Interviewer: The target is the bacterial pilus assembly protein HicB: MNSKHQKTLQAVFAKPISATIEWRRIELLLIGIGCQCVEGEGSRVSFLMNCHRLDLHRPHPGKEAKRYQVKDVQSFLVLIGVKP

The starting antibody Fv, numbered sequentially along each chain, is: VH: QVQLQESGPGLVKPSETLSLTCTVSGGSISDFFSNWGWIRQPPGKGLEWIGSIYFIGNPRYNPSLKSRVTISVDTSKNQFSLKMNSMTAADTAVYYCARRELVEVSETRDSFSWIFAYWGQGTLVTVSS VL: QSALTQPPSVSGAPGQRVAISCTGSSADTGVANYVHWYQQLPRTAPKLLIYGNSNRPSGVPDRFSGSQSGTSASLVITGLQPEDEADYFCQSGGTRSNYSVFGTGTKVTVL

Backbone model:
């Protein structure tokens, strides 16, 4: 499990921004780091850490996160103090 | 391999505060993917989860104990700690520290769960006047 | 009572089958809340035996198996061995809650 999370973390910080990261791996990374996952309406999902909030939509029909979502995840991780 | 060792007093007087420390070796407490927990077991009885903490914040506590428990991390010493206020004879137990891990249990969306992967040897704490 | 109930004890002769139930007091112990099992040999810390209802970690003999249905989970030991005499605990906890709940524990005695 830890090696999968580490690979996902490295992939989120890859340059150029990846389009091939499976959404499920991002969800697990954020939960595993300690974010609270809150379900919203439809495909909405939010991740909470301390005073910070990341709002996303689960991808459909694909299983991979879009580049802009990966960038938002990267920015959120930096904001909460997580580094690759 | 990660190894955990509890340390602290074996005897605590009623109404006083228990303070225990878990020293982590063979790995770093600053691992973003780890969760550090405390569990206790009264003599001859079952296991009770006390609480846990992520390296980067947000401890979680058993609701029945929350009002008197604090768990914290000291990264400079590679340790995490338990403080439990207002000890009584009912708190006499073996106290374990543990590393929790989030494991994949199936391929579906709700397919992950927390396990207690590594345990310390335990330390007996007796509450007696 | 804790949220997960186990029989206090079960027993069997060497070679026999024993089963240990783990039941929750709420629907939240069902499919979304996977059950894990720990073996605690005398005077030792618990050790993970089964995770995610039925998965065996490396090194756990295949005579240990687990299953889940509804709000109940079961640990089965076939071909019971003298070294299986121990306490067994179930544990549940969902991904989102981060809370952990242990079962009341079952002593397995090998006759």
């Amino acid at each position: 499990m830890n090696s999968k999370h580490q690979k996902t973390l490295q992939a989120v910080f890859a340059k150029p921004i990846s389009a091939t990261i499976e959404w499920r791996r991002i969800e697990l990374l954020l939960i595993g780091i300690g974010c609270q996952c809150v379900e919203g309406e439809g495909s909405r999902v939010s991740f909470l850490m301390n005073c910070h909030r990341l709002d996303l939509h689960r991808p459909h029909p694909g299983k991979e996160a879009k580049r802009y979502q990966v960038k938002d995840v990267q920015s959120f991780l930096v904001l909460i103090g997580v580094k690759p | 391999q990660v190894q955990l060792q509890e340390s602290g007093p074996g005897l605590v007087k009623p109404s006083e505060t228990l303070s225990l420390t878990c020293t982590v070796s063979g790995g770093s407490i600053s691992d973003f993917f780890s969760n550090w927990g405390w569990i206790r077991q009264p003599p001859g009885k079952g296991l009770e989860w006390i609480g846990s903490i992520y390296f980067i914040g947000n401890p979680r506590y058993n609701p029945s104990l929350k009002s008197r428990v604090t768990i914290s991390v000291d990264t400079s010493k590679n340790q995490f700690s338990l403080k439990m206020n207002s000890m009584t004879a009912a708190d006499t137990a073996v106290y374990y520290c543990a590393r929790r891990e989030l494991v994949e249990v199936s391929e579906t969306r709700d397919s992950f769960s927390w396990i207690f992967a590594y345990w310390g040897q335990g330390t007996l704490v007796t509450v007696s006047s | 009572q804790s949220a997960l109930t186990q029989p206090p004890s079960v027993s069997g002769a060497p070679g026999q089958r024993v089963a240990i139930s783990c039941t929750g007091s709420s629907a939240d112990t069902g499919v979304a809340n996977y059950v894990h099992w720990y073996q605690q040999l005398p005077r030792t810390a618990p050790k993970l035996l089964i995770y995610g209802n039925s998965n065996r970690p490396s090194g756990v003999p295949d005579r240990f198996s687990g299953s889940q249905s509804g709000t109940s989970a079961s640990l089965v030991i076939t071909g019971l061995q003298p070294e299986d005499e121990a306490d067994y605990f179930c544990q549940s906890g969902g991904t989102r809650s981060n809370y952990s709940v242990f079962g009341t524990g079952t002593k397995v005695t090998v006759l």

All structures and binding outcomes discussed here are computed predictions, not measurements. What does VH T108E do?

Designer: It ranks about the same, so the starting design remains the running best. VH T108 only grazes target R24, and the glutamate forms a hydrogen bond with that residue involving the backbone. An acid near an arginine looks attractive, but no salt bridge appears.

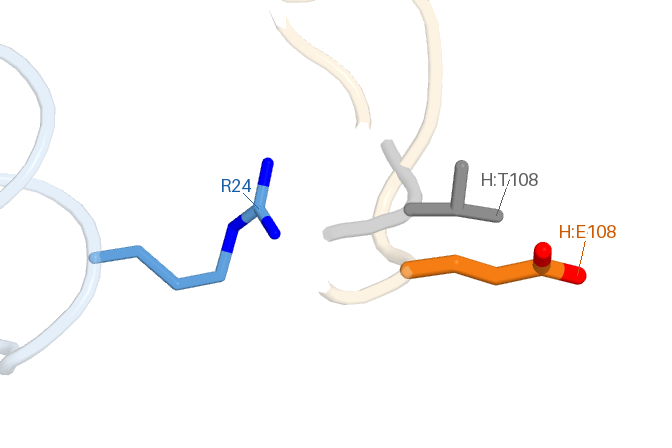
VH T108E is shown beside target R24, with the old side chain gray, the new one orange and the target blue. Throughout, dashed lines are the polar contacts of just the one model drawn; the description keeps to bonds found in a majority of the models.

Interviewer: What about VH Y54N together with VH V103A?

Designer: That variant ranks worse and is dropped. VH Y54 rests against target I33 and G34, while VH V103 has no lasting contact. A small polar asparagine may be a poor substitute for a ring on that surface, but the variant cannot be placed reliably, and either change could be responsible.

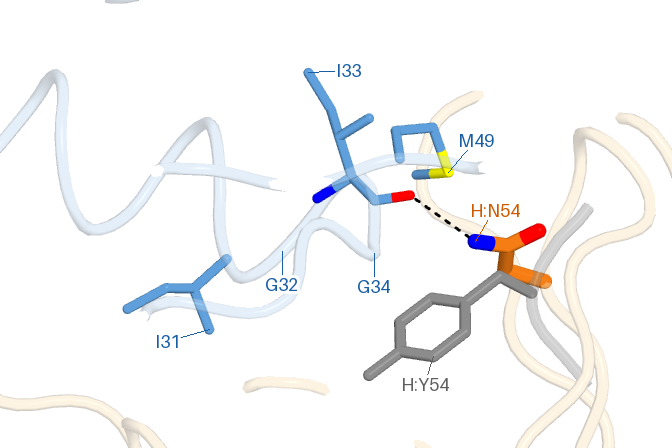
VH Y54N is shown with target I31, G32, I33, G34 and M49.

Interviewer: How do VH E101S and VH T108W fare?

Designer: They are predicted to bind more weakly, so neither is kept. Beforehand, VH E101 makes no consistent contact and VH T108 just brushes target R24. With no dependable structure for the variant, those sparse contacts leave the loss unexplained.

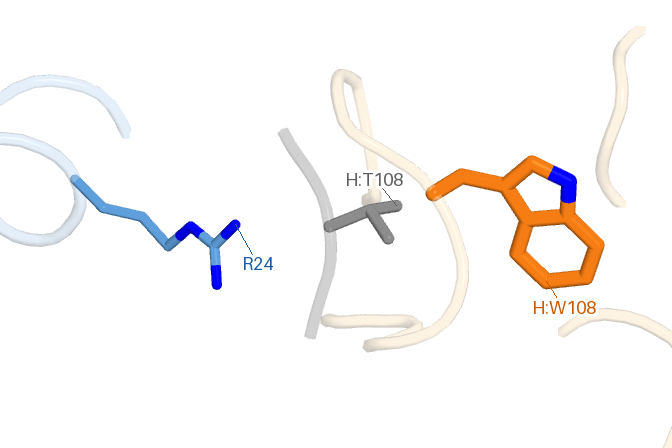
VH T108W appears near target R24, with the variant laid onto the earlier design's pose.

Interviewer: Suppose VH T108R is combined with VH R109E.

Designer: The pair ranks worse, and the starting design stands. VH R109 lies close to target R58, so reversing its charge might seem helpful. However, the other change puts a positive charge near target R24, possibly trading one repulsion for another. That is only an inference, since the variant's position is uncertain.

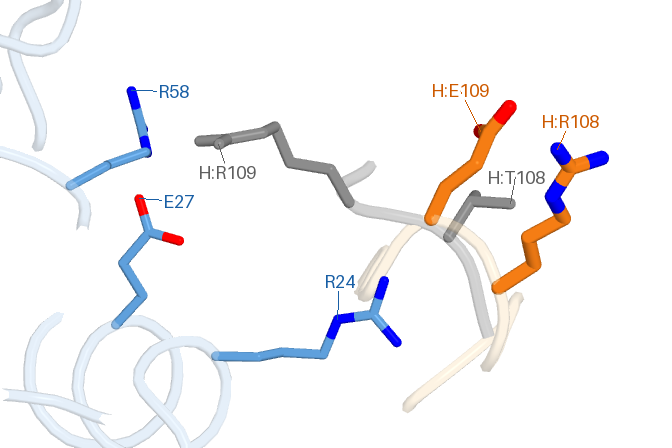
VH R109E and T108R are overlaid on the earlier design's pose, with target R24, E27 and R58.

Interviewer: And VH F33S on its own?

Designer: It is predicted to bind more weakly, so phenylalanine stays. VH F33, in CDR-H1, lies against target H5, Q6, L9, L29 and I33. Serine is probably too small and polar to cover this largely hydrophobic patch, and no convincing binding arrangement emerges. Here the loss can be assigned to a single change.

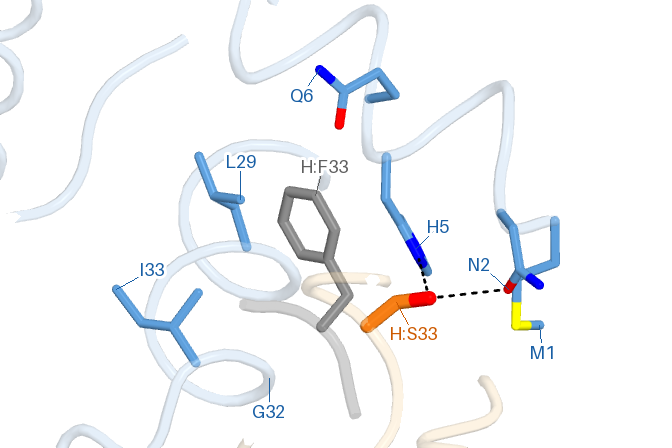
VH F33S is shown among target H5, Q6, L29, I33 and their neighbours.

Interviewer: What happens with VH F33R plus VH N58T?

Designer: This ranks worse than the running best and is set aside. Arginine offers length, but brings a charge to the patch that the VH F33 ring covers. VH N58 only skims target G34, M49 and N50 at this stage. Losing the ring is a plausible cause, though the new contacts are unclear and threonine may contribute.

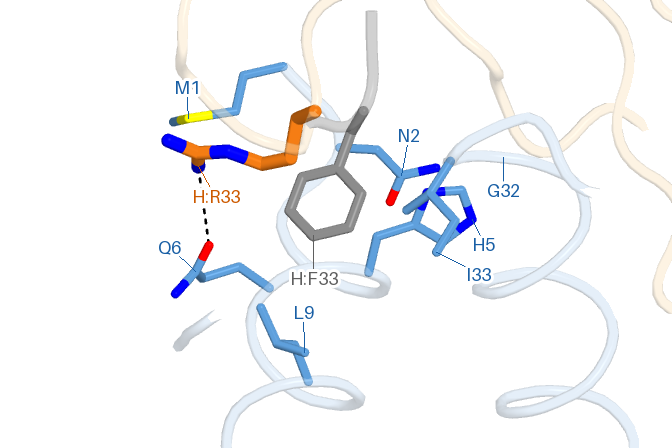
VH F33R is drawn with target residues including H5, Q6, L9 and I33.

Interviewer: Take VH E104R with VH E107L, both in CDR-H3.

Designer: The variant is expected to bind more weakly, and both glutamates stay. VH E104 forms salt bridges with target K4 and R25, while VH E107 has a salt bridge and a backbone hydrogen bond with target R24. No trustworthy complex results, plausibly because this basic surface loses its acidic partners and faces an extra arginine.

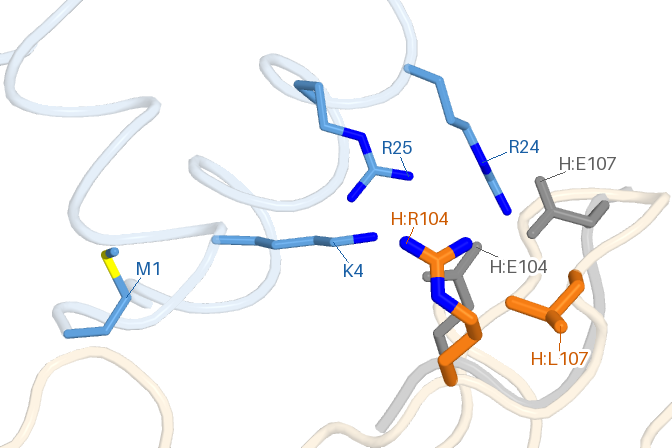
VH E104R and E107L are shown with target M1, K4, R24 and R25.

Interviewer: What comes of VH F112W alongside VL T95L?

Designer: That ranks better and becomes the running best. VH F112 contacts target L28, and tryptophan keeps that contact while reaching target K4 and H5. In CDR-L3, VL T95 lies on target I31, whereas leucine covers both I31 and L28. The larger side chains probably bury more of this helical surface, though the credit cannot be divided between them.

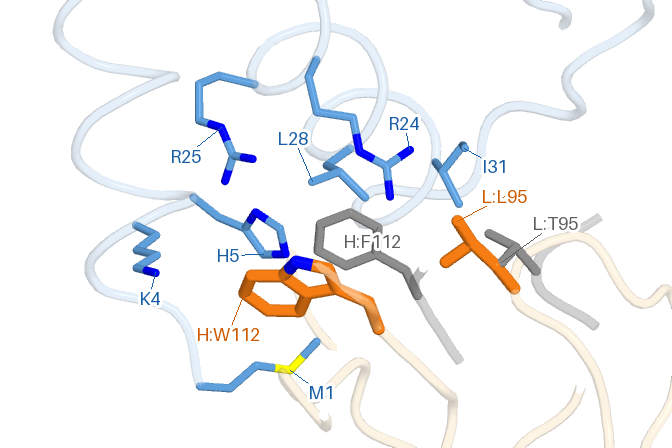
VH F112W and VL T95L appear with target residues including K4, H5, L28 and I31.

Interviewer: From there, what do VH F32L and VH F33R do?

Designer: They rank far worse and are discarded. VH F32 sits against target V82, and VH F33 now meets target N2, H5, Q6, L29 and I33. The variant has no reliable placement. Stripping both rings from CDR-H1 probably undermines its hydrophobic packing, although the leucine's own effect is unknown.

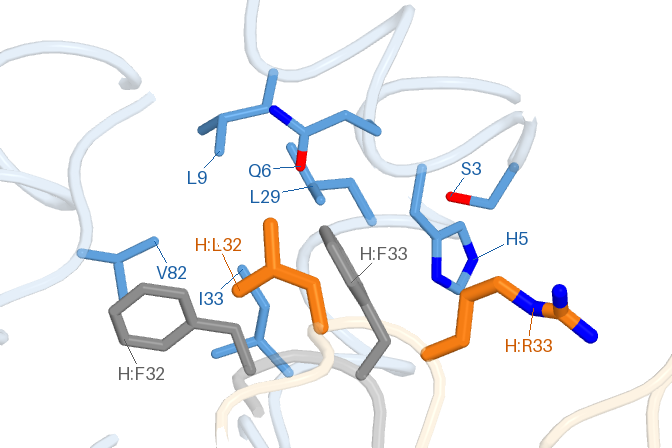
VH F33R and F32L are shown with target residues including H5, Q6, L29, I33 and V82.

Interviewer: How about VH R60L and VH D110L?

Designer: Together they are predicted to bind more weakly, so the running best holds. In it, VH D110 makes salt bridges with target R24 and R25 and a backbone hydrogen bond to R24. Leucine merely leans on R24. The other change removes the faint contact of VH R60 with target G34, C35 and Q36.

Elsewhere, VH E104 gains a salt bridge to target R25, but VH W112 loses target K4 and VH W114 loses target G32. The missing aspartate seems the likeliest cause.

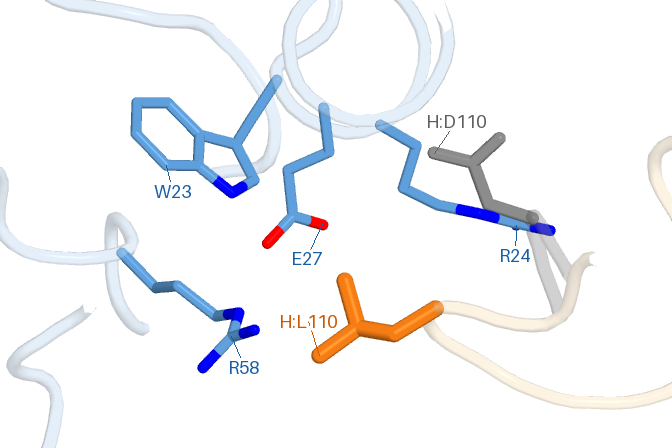
VH D110L is shown with target W23, R24, E27 and R58, with the old binder laid onto the new pose.

Interviewer: What does VH S111E do alone?

Designer: It ranks far better and is carried forward. The serine has no persistent target contact, and the glutamate only brushes target R24. Extra negative charge in CDR-H3 may suit that basic region even without a salt bridge, but the direct contacts do not explain so large a gain.

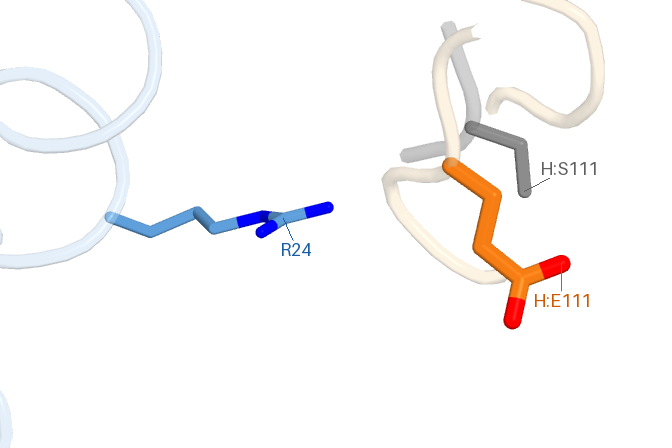
VH S111E is drawn beside target R24.

Interviewer: On that design, consider VH N58Y with VL L95I.

Designer: The variant ranks worse, and neither change is retained. VH N58, in CDR-H2, now hydrogen-bonds to the backbone of target G34, L48 and N50 and rests on M49. Tyrosine lies against target M49 and N50 without those bonds, though VH R60 gains one to the target G34 backbone. Meanwhile, VL L95 sits firmly on target I31, whereas isoleucine, branched closer to the backbone, hardly reaches L28 or I31. Either loss could matter.

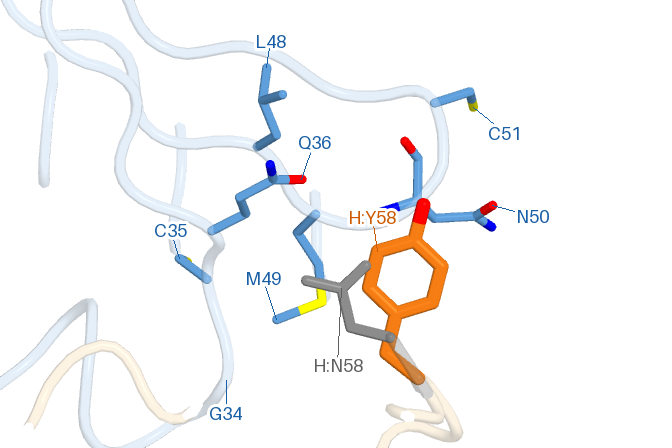
VH N58Y appears with target residues including G34, L48, M49 and N50.

Interviewer: And if VH G57Y accompanies VH N58I?

Designer: It is predicted to bind more weakly, leaving the running best unchanged. VH G57 lightly touches target M49 and N50, and tyrosine finds no stable contact there. VH I58 lies against those same residues, but its side chain cannot replace the asparagine's hydrogen bonds. VH I56 also loses its backbone bond to target N50, while VH F32 picks up target L9. Packing alone seems a poor substitute for this polar network.

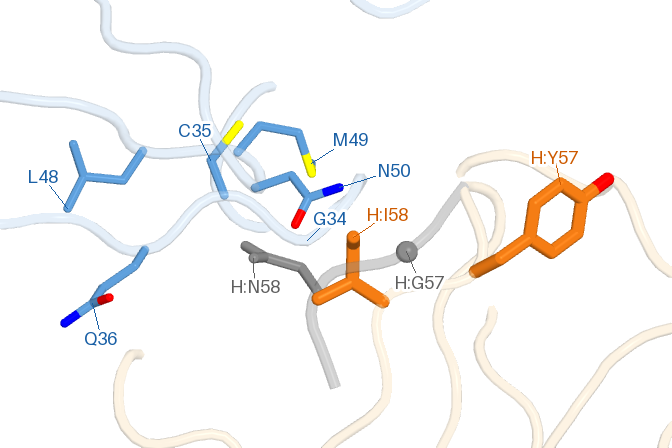
VH N58I and G57Y are shown with target G34, C35, Q36, L48, M49 and N50.

Interviewer: Where does VH F33N with VH W112F land?

Designer: It ranks far worse and is not kept. VH F33 covers target H5, Q6, L29 and I33, and VH W112 spans target K4, H5 and L28. Shrinking both probably loosens the packing around target H5, though the modelled complex is too uncertain to show new contacts.

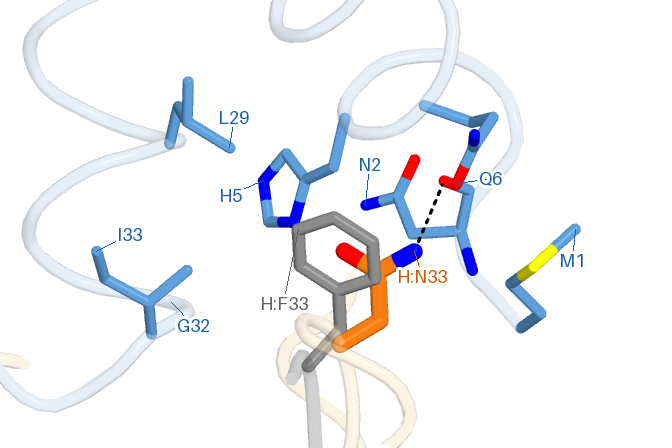
VH F33N is drawn with target residues including H5, Q6, L29 and I33.

Interviewer: What about VH I56V and VH R60K?

Designer: This pair is expected to bind more weakly, so it is dropped. Valine preserves the VH I56 contact with target M49 and its backbone bond to N50. Lysine loses the light touch of VH R60 on target G34, C35 and Q36. Nearby, VH N58 loses its bonds to the target L48 and N50 backbone, suggesting that even conservative changes can disturb a neighbour's geometry.

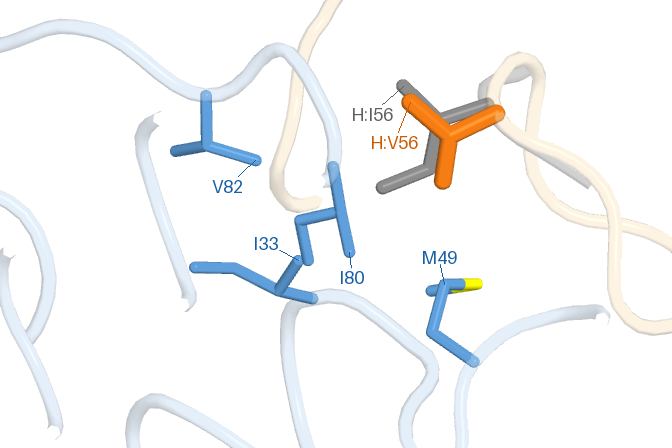
VH I56V is shown with target I33, M49, I80 and V82.

Interviewer: How does VH S34L with VH Y54F compare?

Designer: It is predicted to bind more tightly, and both changes join the running best. Neither residue at VH position 34 holds a contact with the target. VH Y54 meets target I33 and G34, while phenylalanine keeps only G34.

Around them, VH F32 gains target I33, and VH F33 exchanges I33 for L28 and adds a hydrogen bond between its backbone and that of target G32. VH W112 loses target K4. The benefit may come from CDR-H1 settling differently, but neither change can be credited alone.

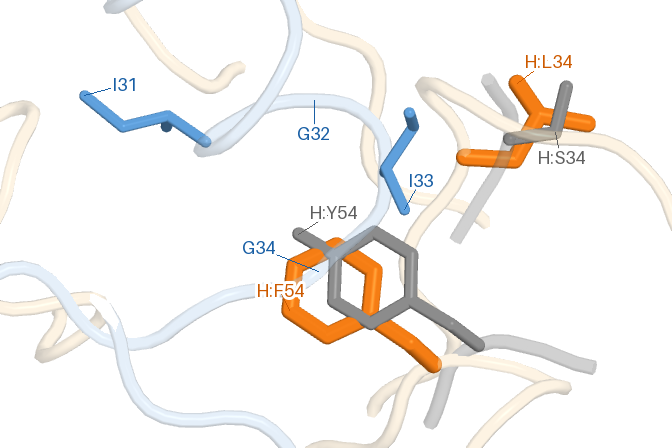
VH Y54F and S34L appear with target I31, G32, I33 and G34.

Interviewer: What is the effect of VH W112N with VL R96N?

Designer: The variant ranks far worse, so the running best stays. VH W112 covers target H5 and L28, but asparagine keeps only L28. VL R96 forms salt bridges with target E27 and E39 and rests on C37, despite lying near target R24 and R58. Its replacement still touches C37 and hydrogen-bonds to its backbone, but the salt bridges vanish.

VH F33 also loses target L28, while VH D110 presses against target R24 and nears the like-charged E22. The lost ring and charge pairs probably outweigh any relief from repulsion.

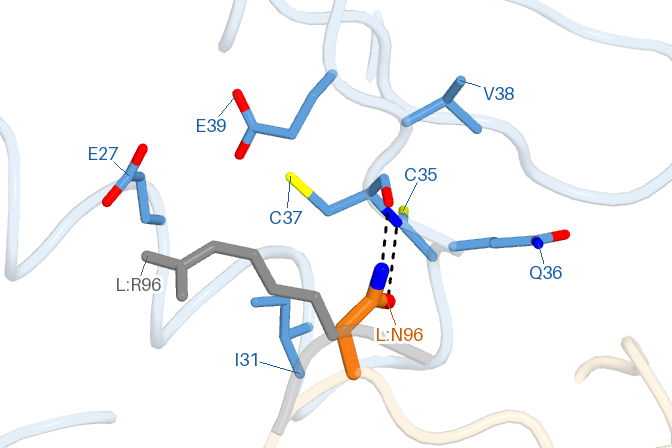
VL R96N is shown with target residues including E27, C37 and E39.

Interviewer: Which design is best overall?

Designer: The one carrying VH S34L, Y54F, S111E and F112W with VL T95L. It ranks far better than the start, and its interface is predicted with confidence: VH: QVQLQESGPGLVKPSETLSLTCTVSGGSISDFFLNWGWIRQPPGKGLEWIGSIFFIGNPRYNPSLKSRVTISVDTSKNQFSLKMNSMTAADTAVYYCARRELVEVSETRDEWSWIFAYWGQGTLVTVSS VL: QSALTQPPSVSGAPGQRVAISCTGSSADTGVANYVHWYQQLPRTAPKLLIYGNSNRPSGVPDRFSGSQSGTSASLVITGLQPEDEADYFCQSGGLRSNYSVFGTGTKVTVL

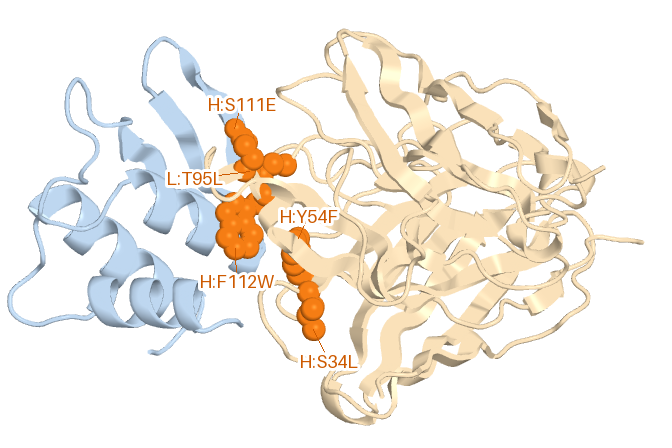
The whole final complex shows the target in pale blue, the binder in pale orange and side chains that differ from the start as orange spheres.

Interviewer: What does this target want from a binder?

Designer: The predictions favor aromatic and hydrophobic side chains across its helices. VH F33 has the clearest support, ending up against target M1, H5, L28, L29 and G32. Around it, VH F32 covers target M1, I33 and V82, VH W112 meets H5 and L28, VH F54 meets G34, VH W114 meets G32, and VL L95 meets I31.

They also favor an acidic CDR-H3, with VH E104 facing target K4, VH D110 pairing with target R24 and R25, and VH E111 close by. Target E27 and E39 take a positive partner in VL R96. The backbone of target G34, L48 and N50 suits the small amide of VH N58, with VH I56 alongside on M49.

They disfavor small polar or charged replacements for VH F33, removing the acids that face the target's basic patch, and disturbing the bonds around VH N58. Most of that evidence comes from paired changes, so it is firmer for each region than for any one residue.